The binder covers a face of the RNA-binding protein KhpA from Acidobacteriota that runs from a set of β-strands, across neighbouring loops, to a helical segment. The binder is an antibody Fv, with VH lying mainly over the strands and VL over the helical side. All structures and effects described here come from computation, and none from experiment.

Target sequence: MNFEAFVTDVLTPVLDHPEALRVEVKGEGRKMDVLIFAEPKDRGRIIGKGGRMISSLRTLAKAAGEKAGLNVSLELYDGDEPRER

Starting Fv: VH: EVQLQESGPSLVKPSQTLSLTCSVTGDSITSNRLSWIRKFPGNKLEYMGYIWSERYTYYHPSLKSRISITRDTSKNQYYLQLNSVTTEDTATYYCASLDGEVWGAGTTVTVSS VL: DIVLTQSPATLSVTPGDSVSLSCRASQSVGEVLHWYQQKSHESPRLLIKYASQRLSGIPSRFSGSGSGTDFTLSINSVETEDFGMYFCQQTLQGPRTFGGGTKLEIK

This is the structural model for those sequences.
């Protein structure tokens, strides 16, 4: 599964600022990290009521990863500015 | 079951660097996400920062000039380095998972001459 | 920074009483507000995430409610093991911040 495309397709319709959406995917062996960056005021929309939206995204990503033999972690970045390498 | 444990000196002199280690047992570093939090005398908690991966770290703005959070995945360890400490850095230091579900026991560090 | 103000600072009760602890944010955090318990000589323990989602293993006497700026942690029929500090935390926007805490103590 292309997790960048998947997250982008799911979130674009629900964000006020989809143009600020960025998804970074990094793999190390069997581990895959999916990190979501969005406009700060859109973070609540990604999390959803009671955390249900972000929890559902994590569950779907984990299930898809397990089928491919991967341990997938999906999270939303909550800092002001990502640090460059 | 994941367990976290902090280690390092209990006493550091002003102007020195405070260096702490968080050791992870019971599981590998599967989330690549670990936080450092400290509790001052008087029960005030401060979220110092976290590491997401070697490319992404977040630091509290007031600490940004003197803090470093790093990891070594081969050793299942995370590190906190705080430069130029003062007595106001006296606190109990915790490492915790980013989601806050797992915490270390904490280590008390006193900054004194 | 988003400031979280907890009240009361201290709440003295008898086991069996029901209590409510308040957390007020300086600006809206939606539902991205979490509750921790910290007993003497222990590390914090997450009780409630996202305002109302109780973690597995947390007794049902704990419940959370609220959104925006006003949040409540409720403990129905306080038990002796519940005495200690309670902190709210927001993680919507960095820096992540904690409230000043409410001490729940035996009367």
């Amino acid at each position: 599964m292309n997790f960048e495309a998947f997250v982008t397709d799911v979130l674009t319709p629900v964000l006020d600022h989809p143009e600020a959406l960025r998804v970074e995917v990094k793999g190390e062996g069997r581990k895959m990290d999916v990190l979501i960056f969005a406009e700060p005021k859109d973070r609540g929309r990604i999390i959803g009521k009671g955390g249900r939206m972000i929890s559902s995204l994590r569950t779907l990503a984990k299930a898809a990863g397990e089928k491919a033999g991967l341990n997938v972690s999906l999270e939303l970045y909550d800092g002001d500015e990502p640090r460059e390498r | 079951e994941v367990q976290l444990q902090e280690s390092g000196p209990s006493l550091v002199k002003p102007s020195q660097t405070l260096s702490l280690t968080c050791s992870v047992t019971g599981d590998s570093i599967t989330s690549n996400r670990l936080s450092w939090i400290r509790k001052f005398p008087g029960n005030k908690l401060e979220y110092m920062g976290y590491i997401w991966s070697e490319r992404y770290t977040y630091y509290h703005p007031s600490l940004k000039s003197r803090i470093s959070i790093t990891r070594d995945t081969s050793k299942n360890q995370y590190y906190l380095q705080l430069n130029s400490v003062t007595t106001e850095d006296t606190a109990t230091y915790y490492c915790a998972s980013l989601d806050g579900e797992v915490w270390g026991a904490g280590t008390t560090v006193t900054v004194s001459s | 920074d988003i400031v979280l103000t907890q009240s009361p600072a201290t709440l003295s009760v008898t086991p069996g009483d029901s209590v409510s602890l308040s957390c007020r944010a300086s600006q809206s955090v939606g539902e991205v507000l979490h509750w921790y318990q910290q007993k003497s000589h222990e590390s914090p323990r997450l009780l409630i995430k996202y305002a109302s989602q109780r973690l597995s293993g947390i007794p049902s006497r704990f419940s959370g409610s609220g959104s925006g700026t006003d949040f409540t942690l409720s403990i129905n029929s306080v038990e002796t093991e519940d005495f200690g500090m309670y902190f709210c935390q927001q993680t919507l926007q960095g820096p992540r911040t904690f409230g000043g805490g409410t001490k729940l103590e035996i009367k």

Numbering is sequential along each chain and follows no antibody scheme. Binder residues carry the prefix VH or VL, and residues without a prefix belong to the target. Each step edits the parent, the best design up to that point.

## Step 1: VH N32R

VH N32, in CDR-H1, has no persistent contact with the target. For VH N32R, the model expects binding to fall, and the edit is dropped. The variant cannot be placed on the target with confidence, so contacts offer no explanation.

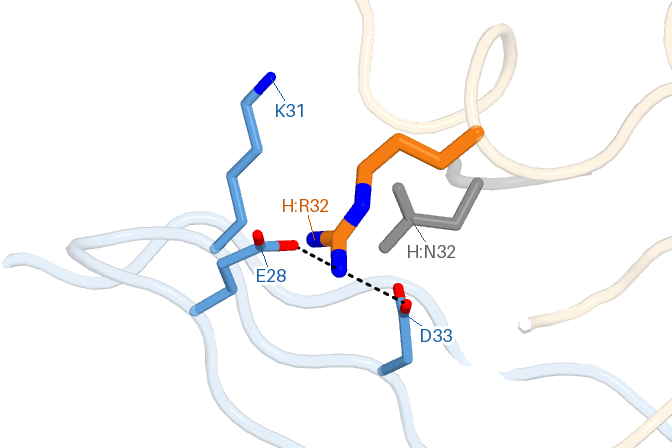
Close-up of VH N32R with target E28, K31 and D33, showing the old side chain in gray, the new one in orange and target residues in blue. Only one of the repeated predictions is pictured each time, with dashes for its possible hydrogen bonds; some don't hold up in repeat predictions, and the text doesn't count them.

## Step 2: VH W52L + VH E54S

In CDR-H2, VH W52 rests against L35 and E75, while VH E54 forms a salt bridge with K26 but lies near the like charge of E28. In comparison to the parent, the binder carrying both edits shows a predicted gain in affinity, and it becomes the parent.

The pose shifts. VH L52 keeps the contact with E75, and VH S54 sits against D33, hydrogen-bonding to it through the binder's backbone. Smaller side chains and relief from charge repulsion may let the loop settle onto the strands, though this step cannot divide the credit.

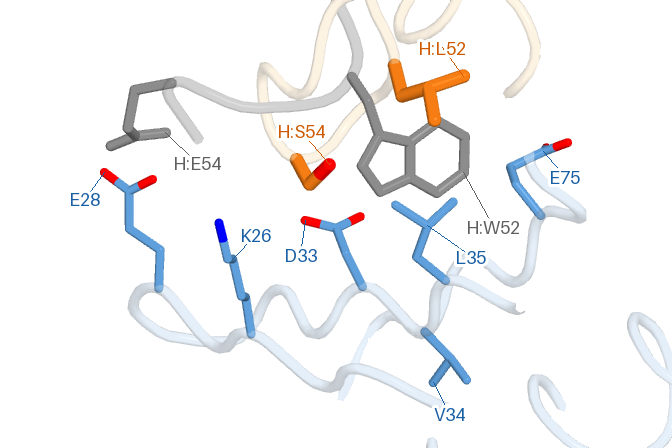
Close-up of VH W52L + VH E54S with target K26, E28, D33, L35 and E75.

## Step 3: VH L52V

VH L52 lies against E75. Carrying VH L52V, the binder is probably weaker than the parent, which is retained. Valine touches L35 instead, and VH S54 loses its packing against D33. The shorter, β-branched side chain may seat the loop less well than leucine does.

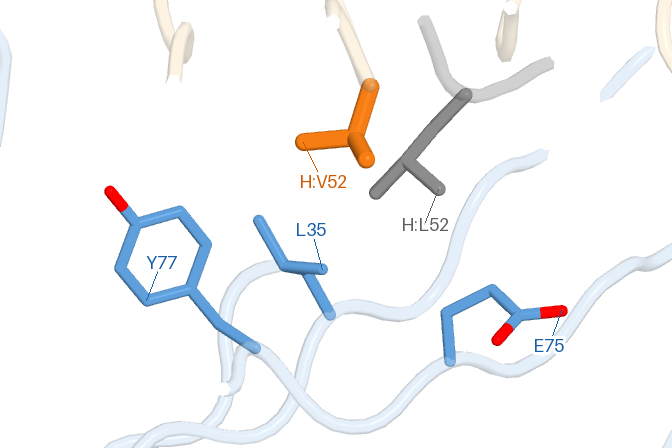
Close-up of VH L52V with target L35, E75 and Y77.

## Step 4: VH Y58K + VL Y50D

VH Y58 covers Y77 and G79, and VL Y50, in CDR-L2, covers I47, G50 and G51. For VH Y58K + VL Y50D, the model expects binding to fall sharply, and the pair is discarded. No reliable pose emerges. Glycines expose backbone that a flat ring can lie on, and charged side chains are plausibly poor substitutes, but either edit could be responsible.

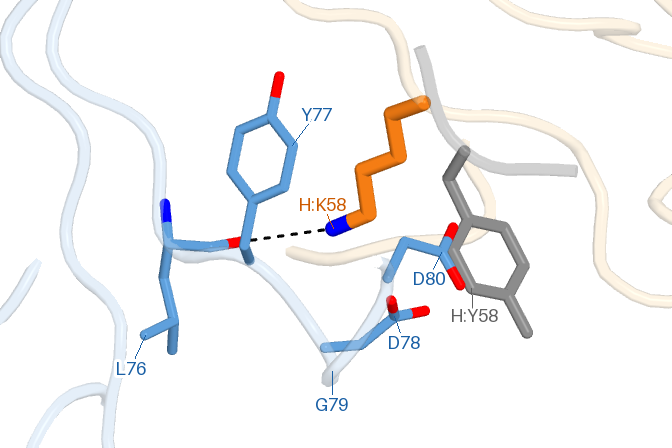
Close-up of VH Y58K with target Y77, D78 and G79.

## Step 5: VH Y50F + VL G94N

VH Y50 contacts Y77 and D78 and hydrogen-bonds to D78, while VL G94, in CDR-L3, makes a backbone-to-backbone hydrogen bond with D78. Relative to the parent, the binder carrying these edits shows a predicted loss of affinity and is set aside.

In a shifted pose, VH F50 touches E75, VL N94 hydrogen-bonds to R43 and E75, and VH R33 loses its salt bridge with E75. Neither edited residue holds D78 any longer, which suggests that the new bonds do not compensate for that anchor.

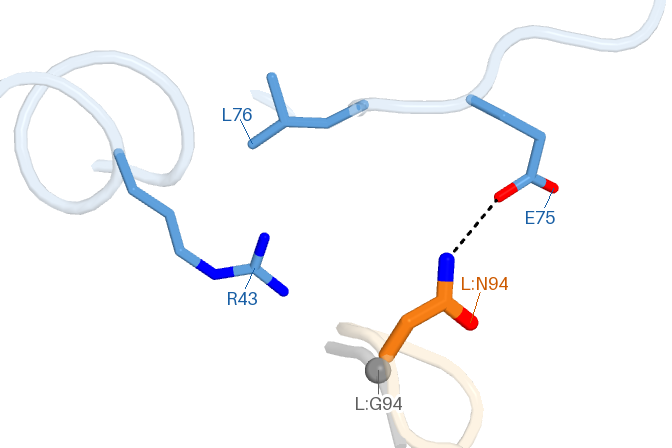
Close-up of VL G94N with target R43, E75 and L76, the old binder laid onto the new pose.

## Step 6: VH S53Q

VH S53, in CDR-H2, hydrogen-bonds to D33 and S73. Carrying VH S53Q, the binder is probably much stronger than the parent, and it takes over that role.

Glutamine lies along K31 and S73 and hydrogen-bonds to the backbone of M32 and N71. Its neighbours also gain contacts, VH L52 with D33 and VH S54 with K26. The likely advantage is a neutral amide with enough reach to engage backbone groups on the strands.

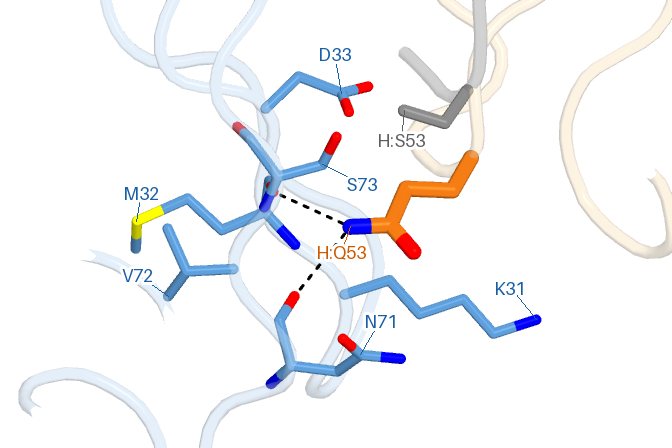
Close-up of VH S53Q with target K31, M32, D33, N71 and S73.

## Step 7: VH Q53W + VH Y58S

VH Q53 bonds to the backbone of M32 and N71, and VH Y58 now spans Y77, D78 and G79. For VH Q53W + VH Y58S, the model expects binding to fall steeply, so the parent stands.

Tryptophan lies against E28 and K31 and hydrogen-bonds to the E28 backbone, giving up the bonds to M32 and N71. Serine hydrogen-bonds to D78 but lacks the ring that covered the loop. Either loss could account for the result.

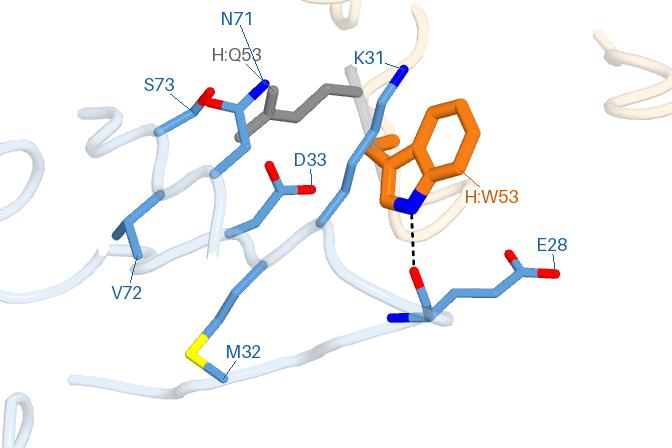
Close-up of VH Q53W with target E28, K31, M32, D33 and N71.

## Step 8: VH R33K + VL Y50R

VH R33, in CDR-H1, forms a salt bridge with E75 and sits near the like-charged R58. VL Y50 covers I47, G50 and G51. Compared with the parent, the doubly edited binder shows a large predicted loss of affinity and is not kept.

The binding pose is uncertain. Lysine preserves the charge but may not reproduce arginine's geometry at E75, and arginine may fit the glycine patch poorly. The two effects cannot be separated.

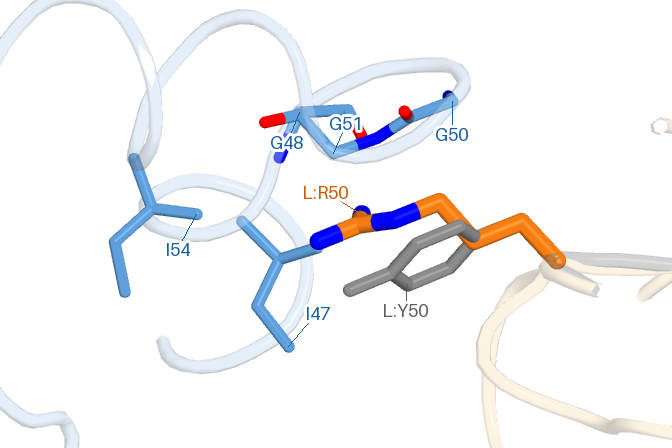
Close-up of VL Y50R with target I47, G50 and G51, the variant laid onto the earlier design's pose.

## Step 9: VH L52Y + VL E31Q

VH L52 rests on D33 and E75, and VL E31, in CDR-L1, hydrogen-bonds to the backbone of G50. Carrying VH L52Y + VL E31Q, the binder is probably far weaker than the parent, and both edits are dropped. The model finds no dependable pose. A bulky ring could crowd the strands, consistent with step 2, but the lost charge on VL may also matter.

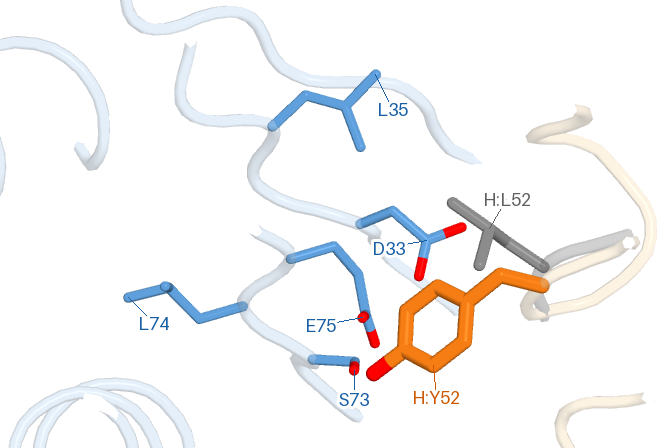
Close-up of VH L52Y with target D33, L35, S73 and E75, the variant laid onto the earlier design's pose.

## Step 10: VH S54E

VH S54 nestles against K26, G27 and D33, hydrogen-bonding to D33 through both side chain and backbone. For VH S54E, which restores the starting residue, the model expects binding to fall markedly, and serine stays.

Glutamate regains the K26 salt bridge but again lies near E28. The pose shifts, separating VH L52 from D33 and E75, and VH Q53 from K31. A long acidic side chain appears ill-suited to a spot flanked by E28 and D33, which suggests that serine contributes to the gain in step 2.

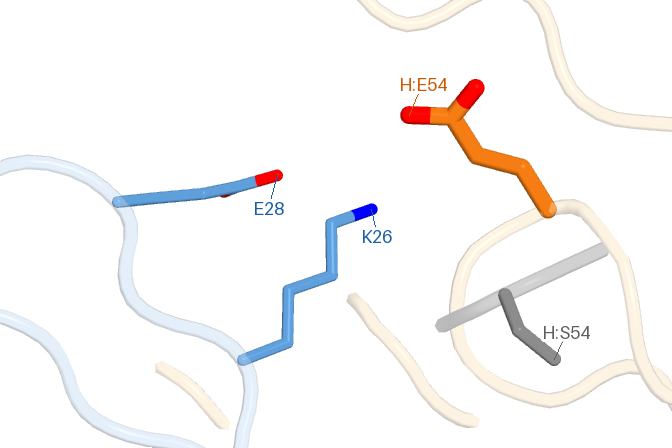
Close-up of VH S54E with target K26 and E28, the old binder laid onto the new pose.

## Step 11: VH Y56H

VH Y56, in CDR-H2, contacts K26, L35, Y77 and P82. Against the parent, the binder carrying VH Y56H shows a predicted loss of affinity and is rejected.

Histidine keeps K26 and P82 and reaches E84, but leaves L35 and Y77. VH Y50 also loses a hydrogen bond to D78. The smaller, more polar ring probably covers the hydrophobic patch less well, despite new bonding between VH T57 and the R83 backbone.

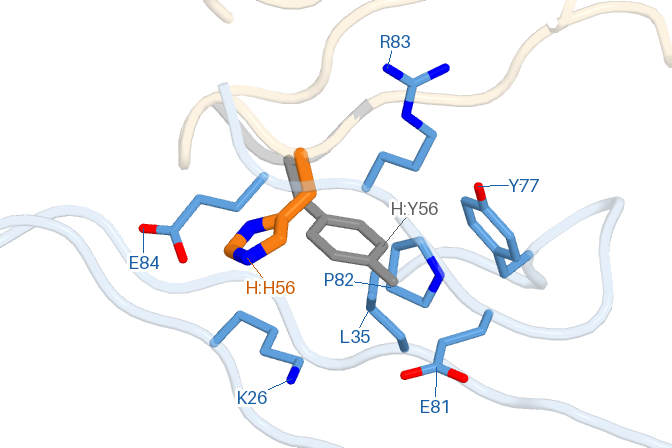
Close-up of VH Y56H with target K26, L35, Y77, P82 and E84.

## Step 12: VH Y58L + VL Y50S

VH Y58 lies over Y77, D78 and G79, and VL Y50 over I47, G50 and G51. Carrying VH Y58L + VL Y50S, the binder is probably much weaker than the parent, which remains in place. No pose is predicted with confidence. Both replacements are uncharged, so the loss of one or both rings is a simpler explanation than charge for this step and step 4 together.

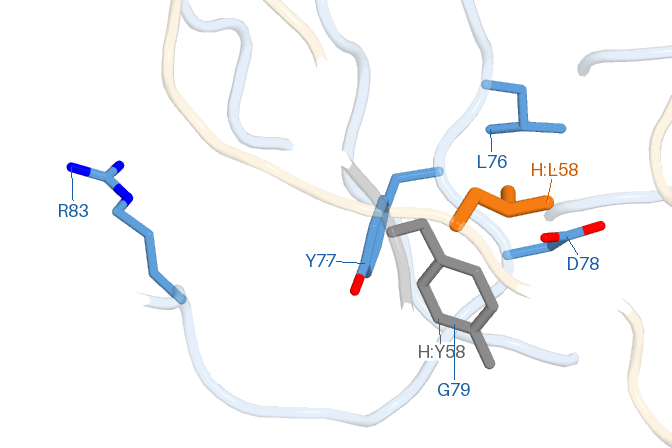
Close-up of VH Y58L with target Y77, D78 and G79.

## Step 13: VH Y59F + VL L92D

VH Y59 has no lasting target contact. VL L92, in CDR-L3, leans on R43 and hydrogen-bonds to it through the binder's backbone. For VH Y59F + VL L92D, the model expects binding to fall, and neither edit is kept.

VH F59 likewise stays clear of the target. VL D92 retains the backbone bond but loses the packing and forms no salt bridge with R43. That lost packing is the likelier cause, although an indirect effect of the VH edit is possible.

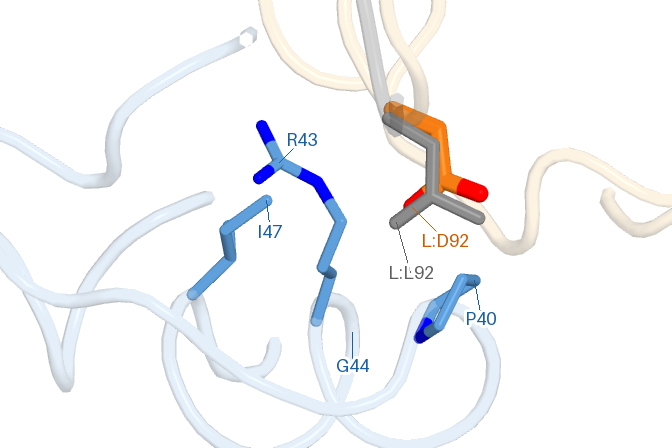
Close-up of VL L92D with target P40, R43, G44 and I47.

## Step 14: VH T57D + VH Y58H

VH T57 hydrogen-bonds to Y77 through its own backbone, beside the VH Y58 contacts with Y77, D78 and G79. In comparison to the parent, the binder carrying both edits shows a large predicted loss of affinity and is discarded.

The pose shifts, with VH D57 forming a salt bridge to R85 and VH H58 touching Y77 and G79 but not D78. VH Y50 loses contacts with D78, and VH L52 with D33. The new salt bridge near the target's C-terminus seems insufficient to offset these central losses.

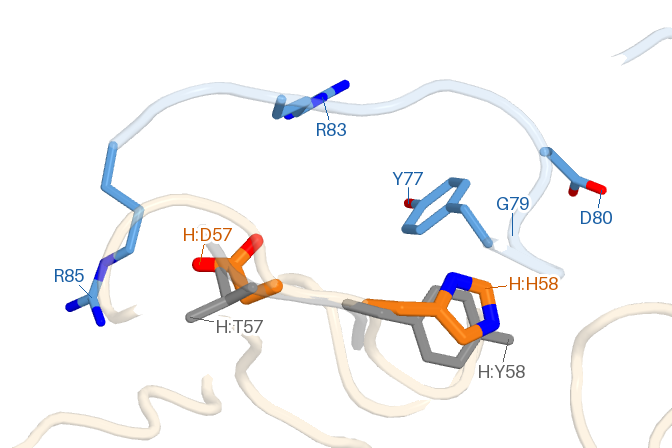
Close-up of VH T57D + VH Y58H with target Y77, G79, R83 and R85, the old binder laid onto the new pose.

## Step 15: VH S31N + VL Q53V

VH S31, in CDR-H1, makes no stable contact. VL Q53, in CDR-L2, touches G50 and hydrogen-bonds to its backbone. Carrying VH S31N + VL Q53V, the binder is probably stronger than the parent and replaces it.

VH N31 hydrogen-bonds to N71, and VH Q53 gains a bond to the same residue. VL V53 only grazes G50, and VL E31 loses its bond to the G50 backbone. The added bonding at N71 is the more plausible source of the gain, but neither edit is tested alone.

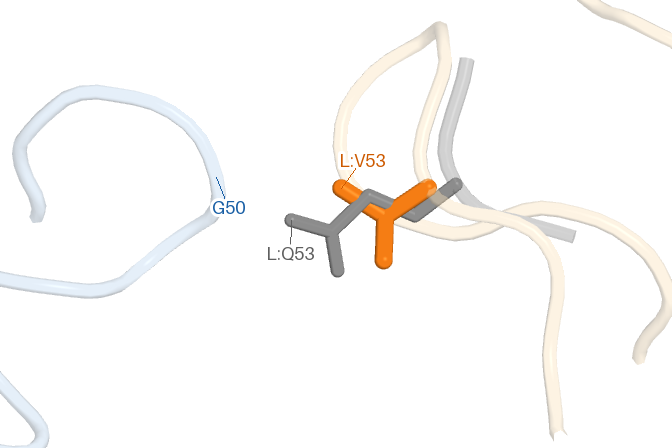
Close-up of VL Q53V with target G50.

## The resulting design

The best design overall is that of step 15, carrying VH S31N + VH W52L + VH S53Q + VH E54S + VL Q53V. Its interface is modelled with confidence, and it is predicted to bind far better than the starting Fv.

Final Fv: VH: EVQLQESGPSLVKPSQTLSLTCSVTGDSITNNRLSWIRKFPGNKLEYMGYILQSRYTYYHPSLKSRISITRDTSKNQYYLQLNSVTTEDTATYYCASLDGEVWGAGTTVTVSS VL: DIVLTQSPATLSVTPGDSVSLSCRASQSVGEVLHWYQQKSHESPRLLIKYASVRLSGIPSRFSGSGSGTDFTLSINSVETEDFGMYFCQQTLQGPRTFGGGTKLEIK

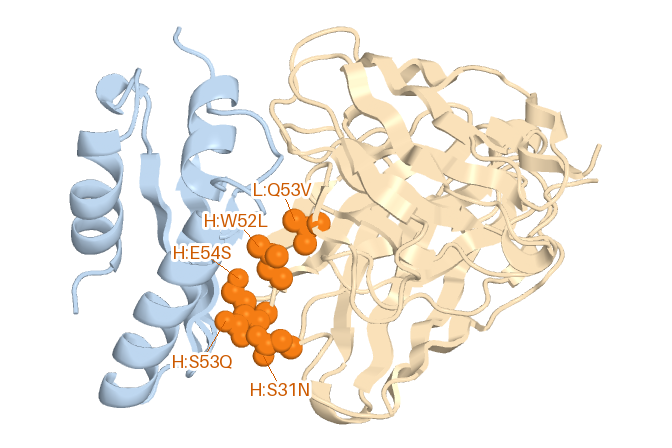
The final complex, with the target in pale blue, the binder in pale orange and side chains that differ from the start as orange spheres.

## What this target wants

On the strands, the predictions favor a close-fitting CDR-H2. The best-supported choices are leucine at VH 52 against D33 and E75, glutamine at VH 53 reaching the backbone of M32 and N71, a small neutral serine at VH 54 beside D33, and tyrosine at VH 56 over L35 and Y77. Asparagine at VH 31 may add to the hold on N71.

The favored design also pairs the target's acidic residues with arginines: E75 with VH R33, D78 with VL R96, and E28 with VH R55 and VH R71. VH Y50 adds hydrogen bonds to D78. Tyrosines at VH 58 and VL 50 cover the glycine-containing loops, and VL L92 lies against R43. Every variant that replaces one of these last three residues is predicted to be weaker, although each carries a second edit.

The predictions argue against glutamate at VH 54, valine at VH 52, histidine at VH 56 and arginine at VH 32. Less directly, they disfavor bulky rings at VH 52 or VH 53, loosening the hold on D78, and trading close packing for an added charge.